Interviewer: What is the target?

Designer: It is the EIIA component of an N-acetylglucosamine/galactosamine phosphotransferase system from Heyndrickxia, possibly just one domain of it.

Interviewer: The target sequence is: MIKFIVTGHGHFASGIQSTIKLLAGIQENIAYIDFPEGESNENLREKLEAELKDNRYDTYLFFCDLAGGTPYKEAATLSANRKDAAVTAGCNVGALLESIFVNEKKPAIEMARQIVELSRKAAIYFGEKKATAADPTETDGI

The starting minibinder, 63 residues long, is: ESVLLRMMTPKKRRSFVRNQLEQARRVFARRGATTLAEKEAILREYNPNLDPKLFDALKAGIR

The predicted pose of the binder on its target:
Amino acid sequence: MIKFIVTGHGHFASGIQSTIKLLAGIQENIAYIDFPEGESNENLREKLEAELKDNRYDTYLFFCDLAGGTPYKEAATLSANRKDAAVTAGCNVGALLESIFVNEKKPAIEMARQIVELSRKAAIYFGEKKATAADPTETDGI
Amino acid sequence: ESVLLRMMTPKKRRSFVRNQLEQARRVFARRGATTLAEKEAILREYNPNLDPKLFDALKAGIR
């Protein structure tokens, strides 16, 4: 079973938690670790490391706010010598929601690739060209 | 339809229901829930805002 560890500056993780609970209910396989102002890097690392010691799971994915930020760097350090953990940053809540539907075992790195791919596809701005933009009344024929 | 249902194919919907029921059974065991009423209360606690169609599928799965 895979565990997600959502972590980021301020209320990034608790904000994501609010969205996930609203849309999909409580997901016990998702941990949410905020990095608020005034918290030390060491204290954050201890919290993240504790989440990796959850014997209910065999695969771990960190979902970080910003590449190169403290949560990302600490997650990367903790994952460096493990094949069962991977780290993402700069991904969106839609990609995380899609991952909740997965009930197949996958290597952590494959889950990370999938989340990044989904996030890149979901990142849009209003009015940009989309080859697959659908007319709500679209039909294949007449 | 809710945002969550709009994101789901029928296959994803079945996977979601299966995953939520599997989680619920672990919670039932952990809390010693044995009656249908106790189990439904836990489902509502974990899914307070879930689309009624999805919630009904969960309720059907605990019977």

Where does it sit?

Designer: It covers two stretches of the target, Leu22 to Glu28 and Gly94 to Asn103, each running from helix into loop. The binder's first two helices gather around target Phe101, while its second and third meet target Ile26 and Glu28. None of these binders has been made or assayed, so every structure and binding effect is a prediction.

Interviewer: What does Lys12Arg + Arg18Asp do to the binder?

Designer: It is predicted to be strongly deleterious. In the second helix, Lys12 forms a salt bridge with target Glu98 and rests against Phe101, while Arg18 grazes target Asn103. Arginine keeps the charge at 12 and aspartate reverses it at 18, but the candidate has no reliable placement to show which matters.

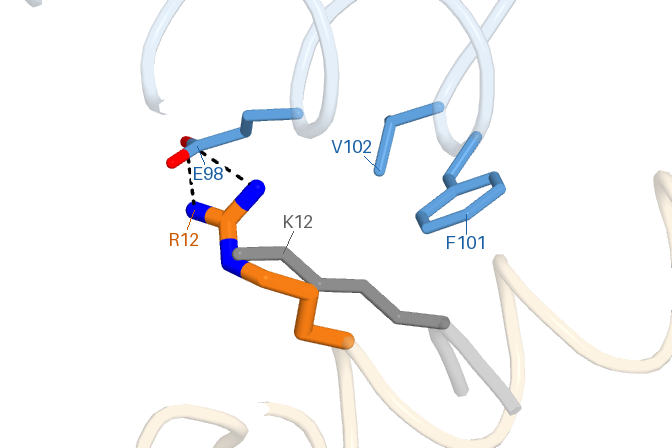
Lys12Arg near target Glu98, Phe101 and Val102, with the old side chain gray, the new one orange and target residues blue. Here and below, any dashes link polar atoms that lie close in one sampled model; the description keeps to bonds found in a majority of the models.

Interviewer: And Leu36Ile + Asn47Tyr?

Designer: That candidate scores far above the start and becomes the current lead. Position 36, in the third helix, has no stable target contact either way. In the following loop, Asn47 only brushes target Ala24 and Gly25, whereas tyrosine lies against Gly25. Glycine leaves backbone exposed for a flat ring to cover, which may help, though the mutations are not separated. Binder Leu50 also gains contact with target Ala24, and binder Ser15 hydrogen-bonds to the target's Phe101 backbone.

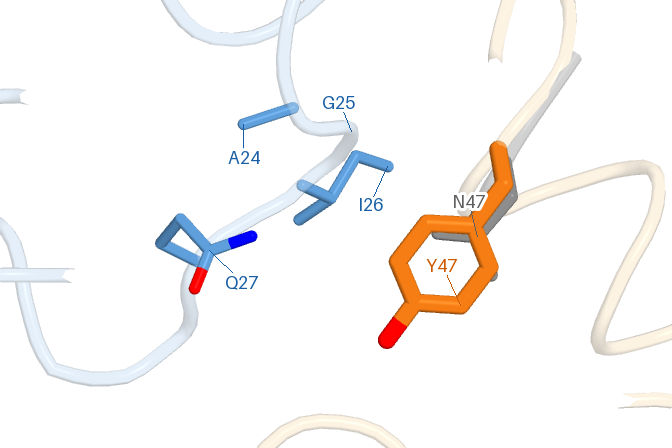
Asn47Tyr beside target Ala24, Gly25, Ile26 and Gln27.

Interviewer: How does Met7Asp + Phe16Val compare with that lead?

Designer: It is a much poorer predicted binder. Met7, in the first helix, touches target Leu97 and Phe101; aspartate, short and charged, leaves that greasy patch. In the second helix, Phe16 spans target Ala24, Ile100 and Phe101, while valine reaches Phe101 and Val102. Binder Met8 and Tyr47 lose their packing too. Thinner hydrophobic cover is a plausible cause.

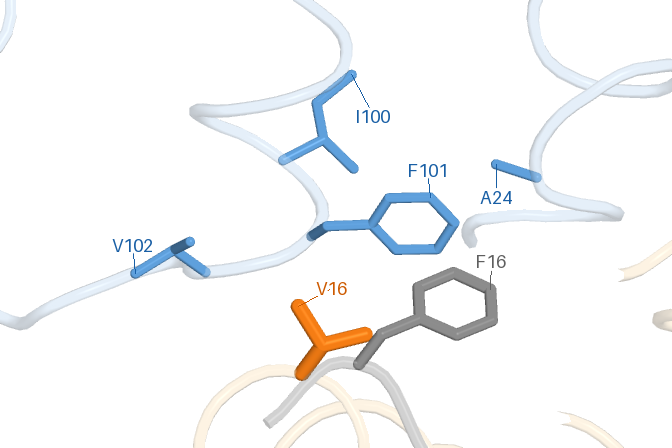
Phe16Val among target Ala24, Ile100, Phe101 and Val102.

Interviewer: What about Val27Ile + Tyr46Phe?

Designer: The pair is predicted to be highly damaging, and its placement is uncertain. Binder Val27 hardly meets target Glu28. Tyr46, in the third helix, lies against target Ile26 and Glu28, pairs backbones with Ile26 and hydrogen-bonds to Glu28. Phenylalanine lacks the hydroxyl for that last bond.

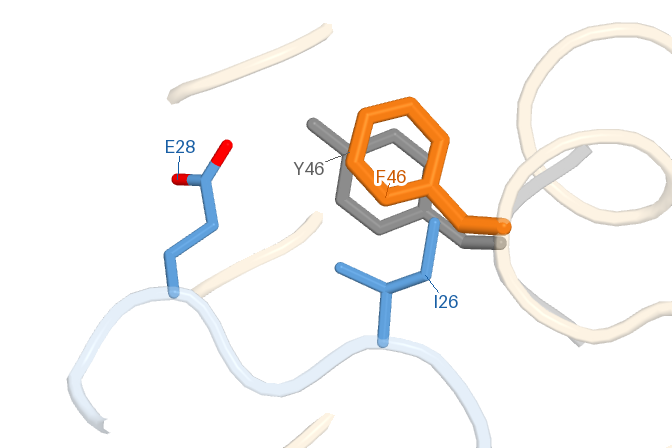
Tyr46Phe, laid onto the earlier design's pose, with target Ile26 and Glu28.

Interviewer: Suppose the pair is Arg30Lys + Tyr46Phe?

Designer: It scores far below the current lead, again without a dependable pose. Arg30, in the second helix, forms a salt bridge with target Glu28. Lysine keeps the charge but has less reach, so both mutations may loosen the hold on one carboxylate.

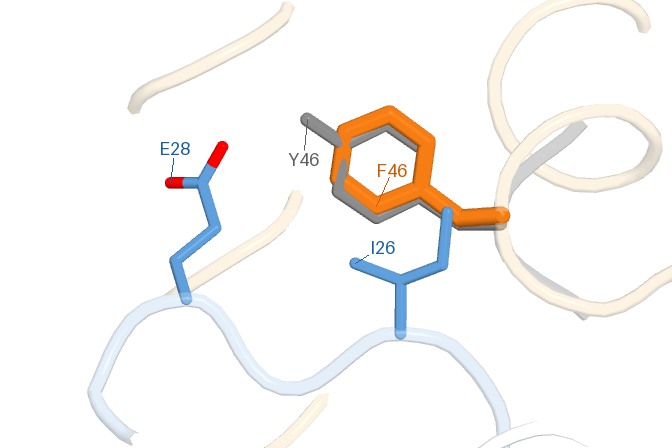
Tyr46Phe on the earlier design's pose, beside target Ile26 and Glu28.

Interviewer: How does Arg30Asn + Tyr47Ile fare?

Designer: It is predicted to be severely deleterious. Asparagine cannot make the salt bridge to target Glu28, and branched isoleucine offers no flat face to target Gly25. That is inference, since no trustworthy complex emerges.

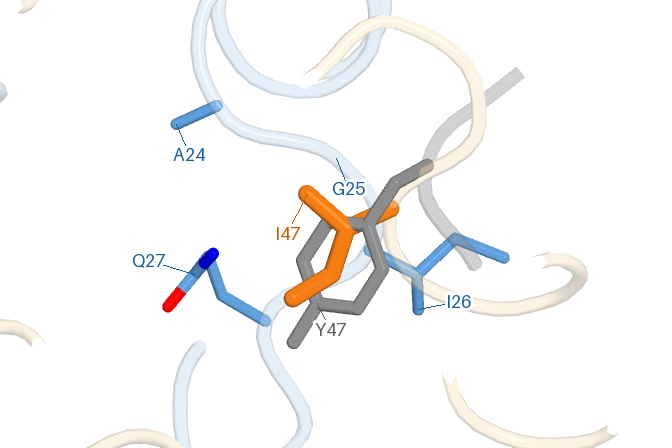
Tyr47Ile near target Ala24, Gly25, Ile26 and Gln27.

Interviewer: And Leu4Met + Phe16Met?

Designer: This is predicted to be beneficial, and it becomes the current lead. In the first helix, Met4 keeps leucine's contacts with target Ala24 and Phe101 and also reaches Leu23. Met16 retains only target Phe101, giving up Ala24 and Ile100. Binder Ser15 trades its bond to target Phe101 for backbone and side-chain bonds to Asn103, and binder Asn19 settles against Phe101. Flexible methionines may let the surfaces fit better, but neither can be credited alone.

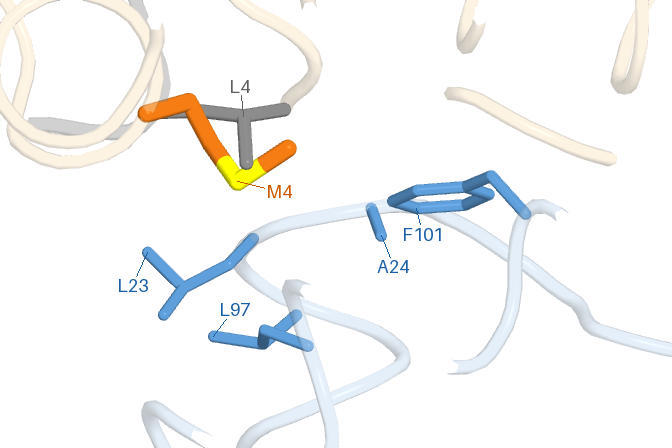
Leu4Met among target Leu23, Ala24, Leu97 and Phe101.

Interviewer: What comes of Ser15Leu + Tyr46Asn?

Designer: A far poorer predicted binder. Leu15, in the second helix, touches target Val102 but loses serine's bonds to Asn103. Asn46 keeps the backbone pairing with target Ile26, yet loses the ring's packing and the Glu28 bond. The backbone link alone seems insufficient.

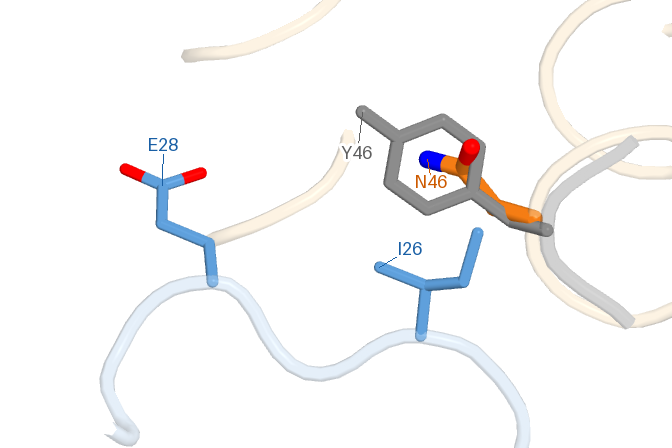
Tyr46Asn with target Ile26 and Glu28.

Interviewer: What about Arg26Gln + Glu45Gln?

Designer: It scores well below the current lead, with no settled pose. Arg26, in the second helix, leans on target Met1, and Glu45, in the third, only skims target Ile26. Both mutations remove a charge, but such modest contacts do not explain so large a drop.

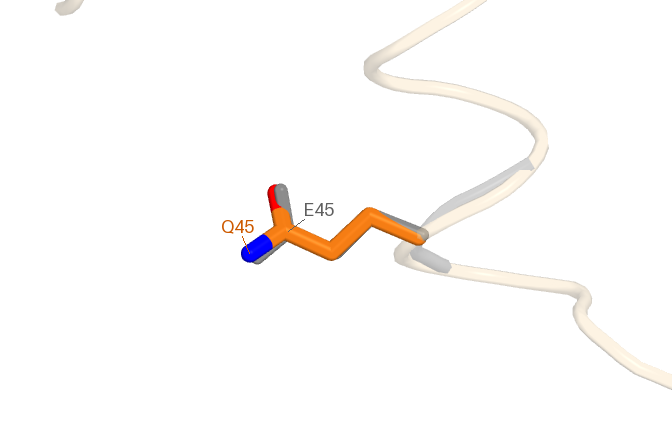
Glu45Gln laid onto the earlier design's pose, with no target residue close enough to draw.

Interviewer: And Arg18Glu + Tyr46Lys?

Designer: The prediction is that it is very damaging. Glu18 loses arginine's contact with target Asn103, and binder Ser15 lets go of Asn103 too. Lys46 still touches target Ile26 and adds a bond to its backbone, but does not engage Glu28 despite the opposite charge.

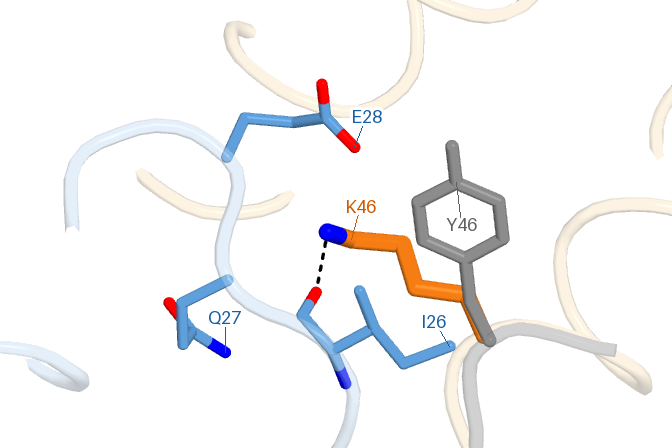
Tyr46Lys near target Ile26, Gln27 and Glu28.

Interviewer: How about Glu45Arg + Tyr47Phe?

Designer: This candidate is a much poorer predicted binder and cannot be placed with confidence. Phenylalanine keeps a ring that could cover target Gly25, minus the hydroxyl, while position 45 reverses charge at the edge of the site. The lead's contacts do not reveal the cause.

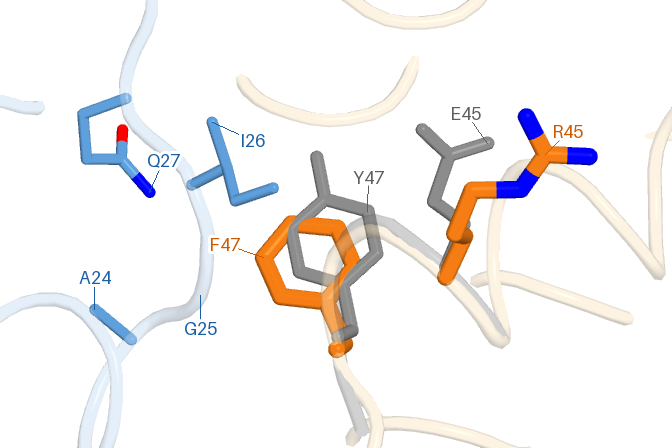
Tyr47Phe and Glu45Arg, laid onto the earlier design's pose, with target Ala24, Gly25, Ile26 and Gln27.

Interviewer: What does Met16Leu + Arg30His give?

Designer: It scores far below the current lead. Leu16 still touches target Phe101, but His30, shorter than arginine and mostly uncharged, loses the salt bridge to target Glu28. Binder Ser15 also releases target Asn103, so those polar losses may account for the drop.

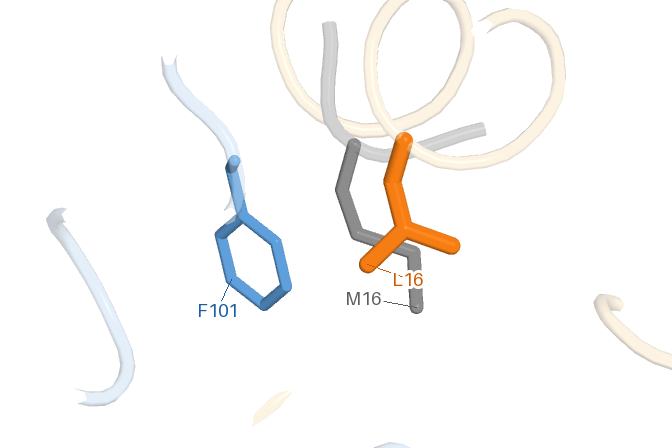
Met16Leu beside target Phe101.

Interviewer: And Met16Phe + Tyr46Met?

Designer: Together they are predicted to be strongly deleterious. Phe16 recovers target Ala24 and Ile100, though binder Ser15 swaps target Asn103 for the Phe101 backbone. Met46 keeps only the backbone pairing with target Ile26. Earlier leads carry Phe16, so losing the tyrosine is the likelier problem.

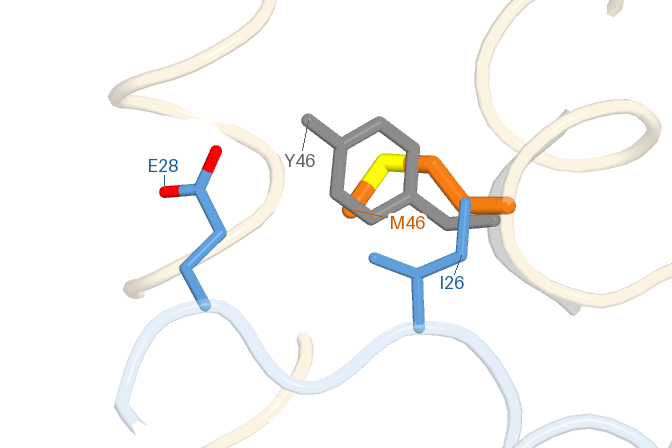
Tyr46Met with target Ile26 and Glu28.

Interviewer: What happens with Lys12Ile + Asn19Ser?

Designer: Predicted binding is much poorer. Ile12 touches target Glu98 and Phe101 but cannot form the salt bridge. Asn19, in the second helix, rests on target Phe101 and bonds to the Val102 backbone; serine seems too short for either role. Binder Ser15 loses target Asn103 as well.

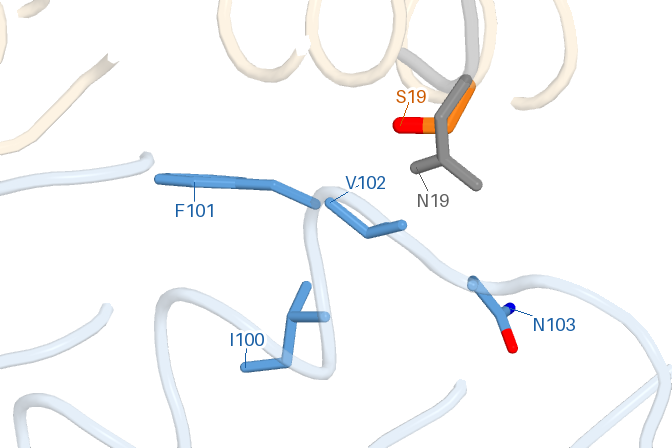
Asn19Ser near target Ile100, Phe101, Val102 and Asn103.

Interviewer: And Ser15Pro + Tyr46Met?

Designer: That is predicted to be highly damaging, and the binder shifts on the target. Pro15 meets target Val102 and Glu104 in place of the Asn103 bonds; proline has no hydrogen-bond donor and can strain a helix. Met46 again holds only the target's Ile26 backbone.

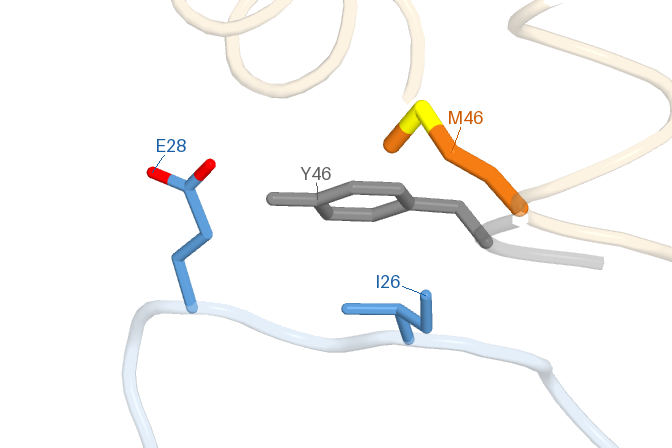
Tyr46Met beside target Ile26 and Glu28.

Interviewer: How does Gln23Arg + Tyr46Lys do?

Designer: It scores far below the current lead. Gln23, in the second helix, bonds to the backbone of target Ile26 and Glu28. Arginine instead bonds to target Gln27, Asn29 and the Ile100 backbone, and forms a salt bridge with Glu104. Lys46 gains a salt bridge to target Glu28 but loses the ring's packing. New charge pairs apparently do not make up for the original close fit.

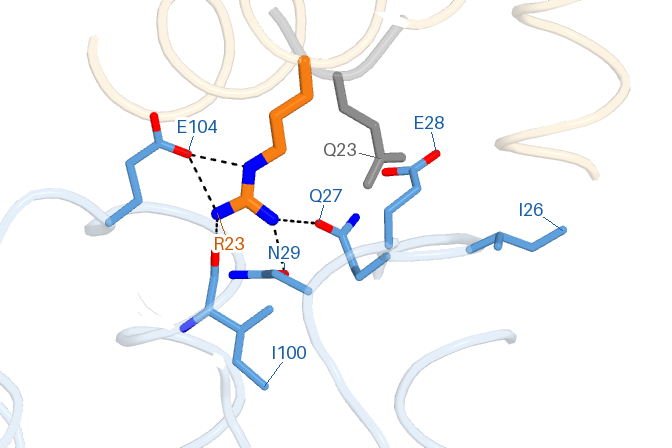
Gln23Arg among target Ile26, Gln27, Glu28, Asn29, Ile100 and Glu104.

Interviewer: What about Gln20Ile + Glu45Leu?

Designer: It is predicted to be severely deleterious, leaving no convincing pose. Gln20, in the second helix, bonds to target Gln27 and touches Phe101, and isoleucine cannot supply that bond. Leucine removes the peripheral charge at 45, which could matter too.

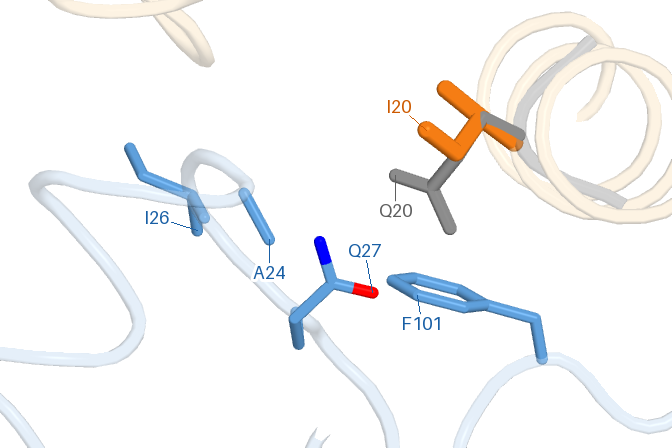
Gln20Ile, laid onto the earlier design's pose, with target Ala24, Ile26, Gln27 and Phe101.

Interviewer: Which design comes out best overall?

Designer: The one carrying Leu4Met + Phe16Met + Leu36Ile + Asn47Tyr, a far better predicted binder than the start, with a confidently modelled interface. Its sequence is: ESVMLRMMTPKKRRSMVRNQLEQARRVFARRGATTIAEKEAILREYYPNLDPKLFDALKAGIR

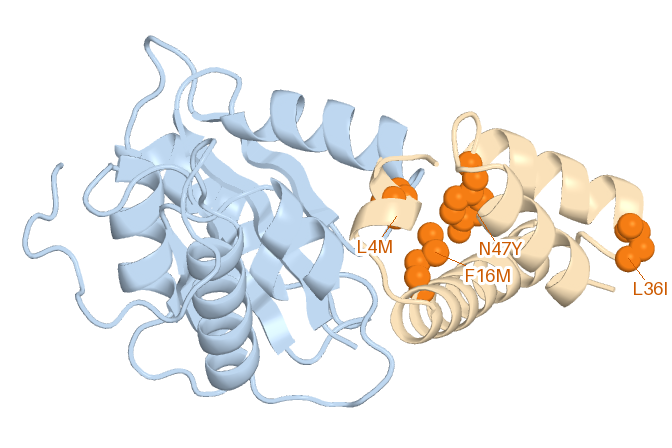
The whole final complex, with the target pale blue, the binder pale orange and side chains that differ from the start as orange spheres.

Interviewer: So what does this target want from a binder?

Designer: The predictions favor hydrophobic cover with well-placed polar groups around it. Methionines at binder positions 4, 7, 8 and 16 cover target Phe101 and nearby Leu23, Ala24 and Leu97. At the target's Gly25 to Glu28 loop, they favor tyrosines at binder positions 46 and 47, glutamines at 20 and 23, and arginine at 30. On the other side, binder Lys12 pairs with target Glu98, while binder Ser15 and Asn19 hydrogen-bond to target Asn103 and Val102.

Mutations come in pairs, so individual roles remain inferences. Still, every candidate replacing binder Tyr46 or Arg30 scores far lower, as does every one altering Glu45, for unclear reasons. The predictions also argue against acidic side chains at binder positions 7 and 18, and against trading the hydrogen-bonding residues for hydrophobic ones.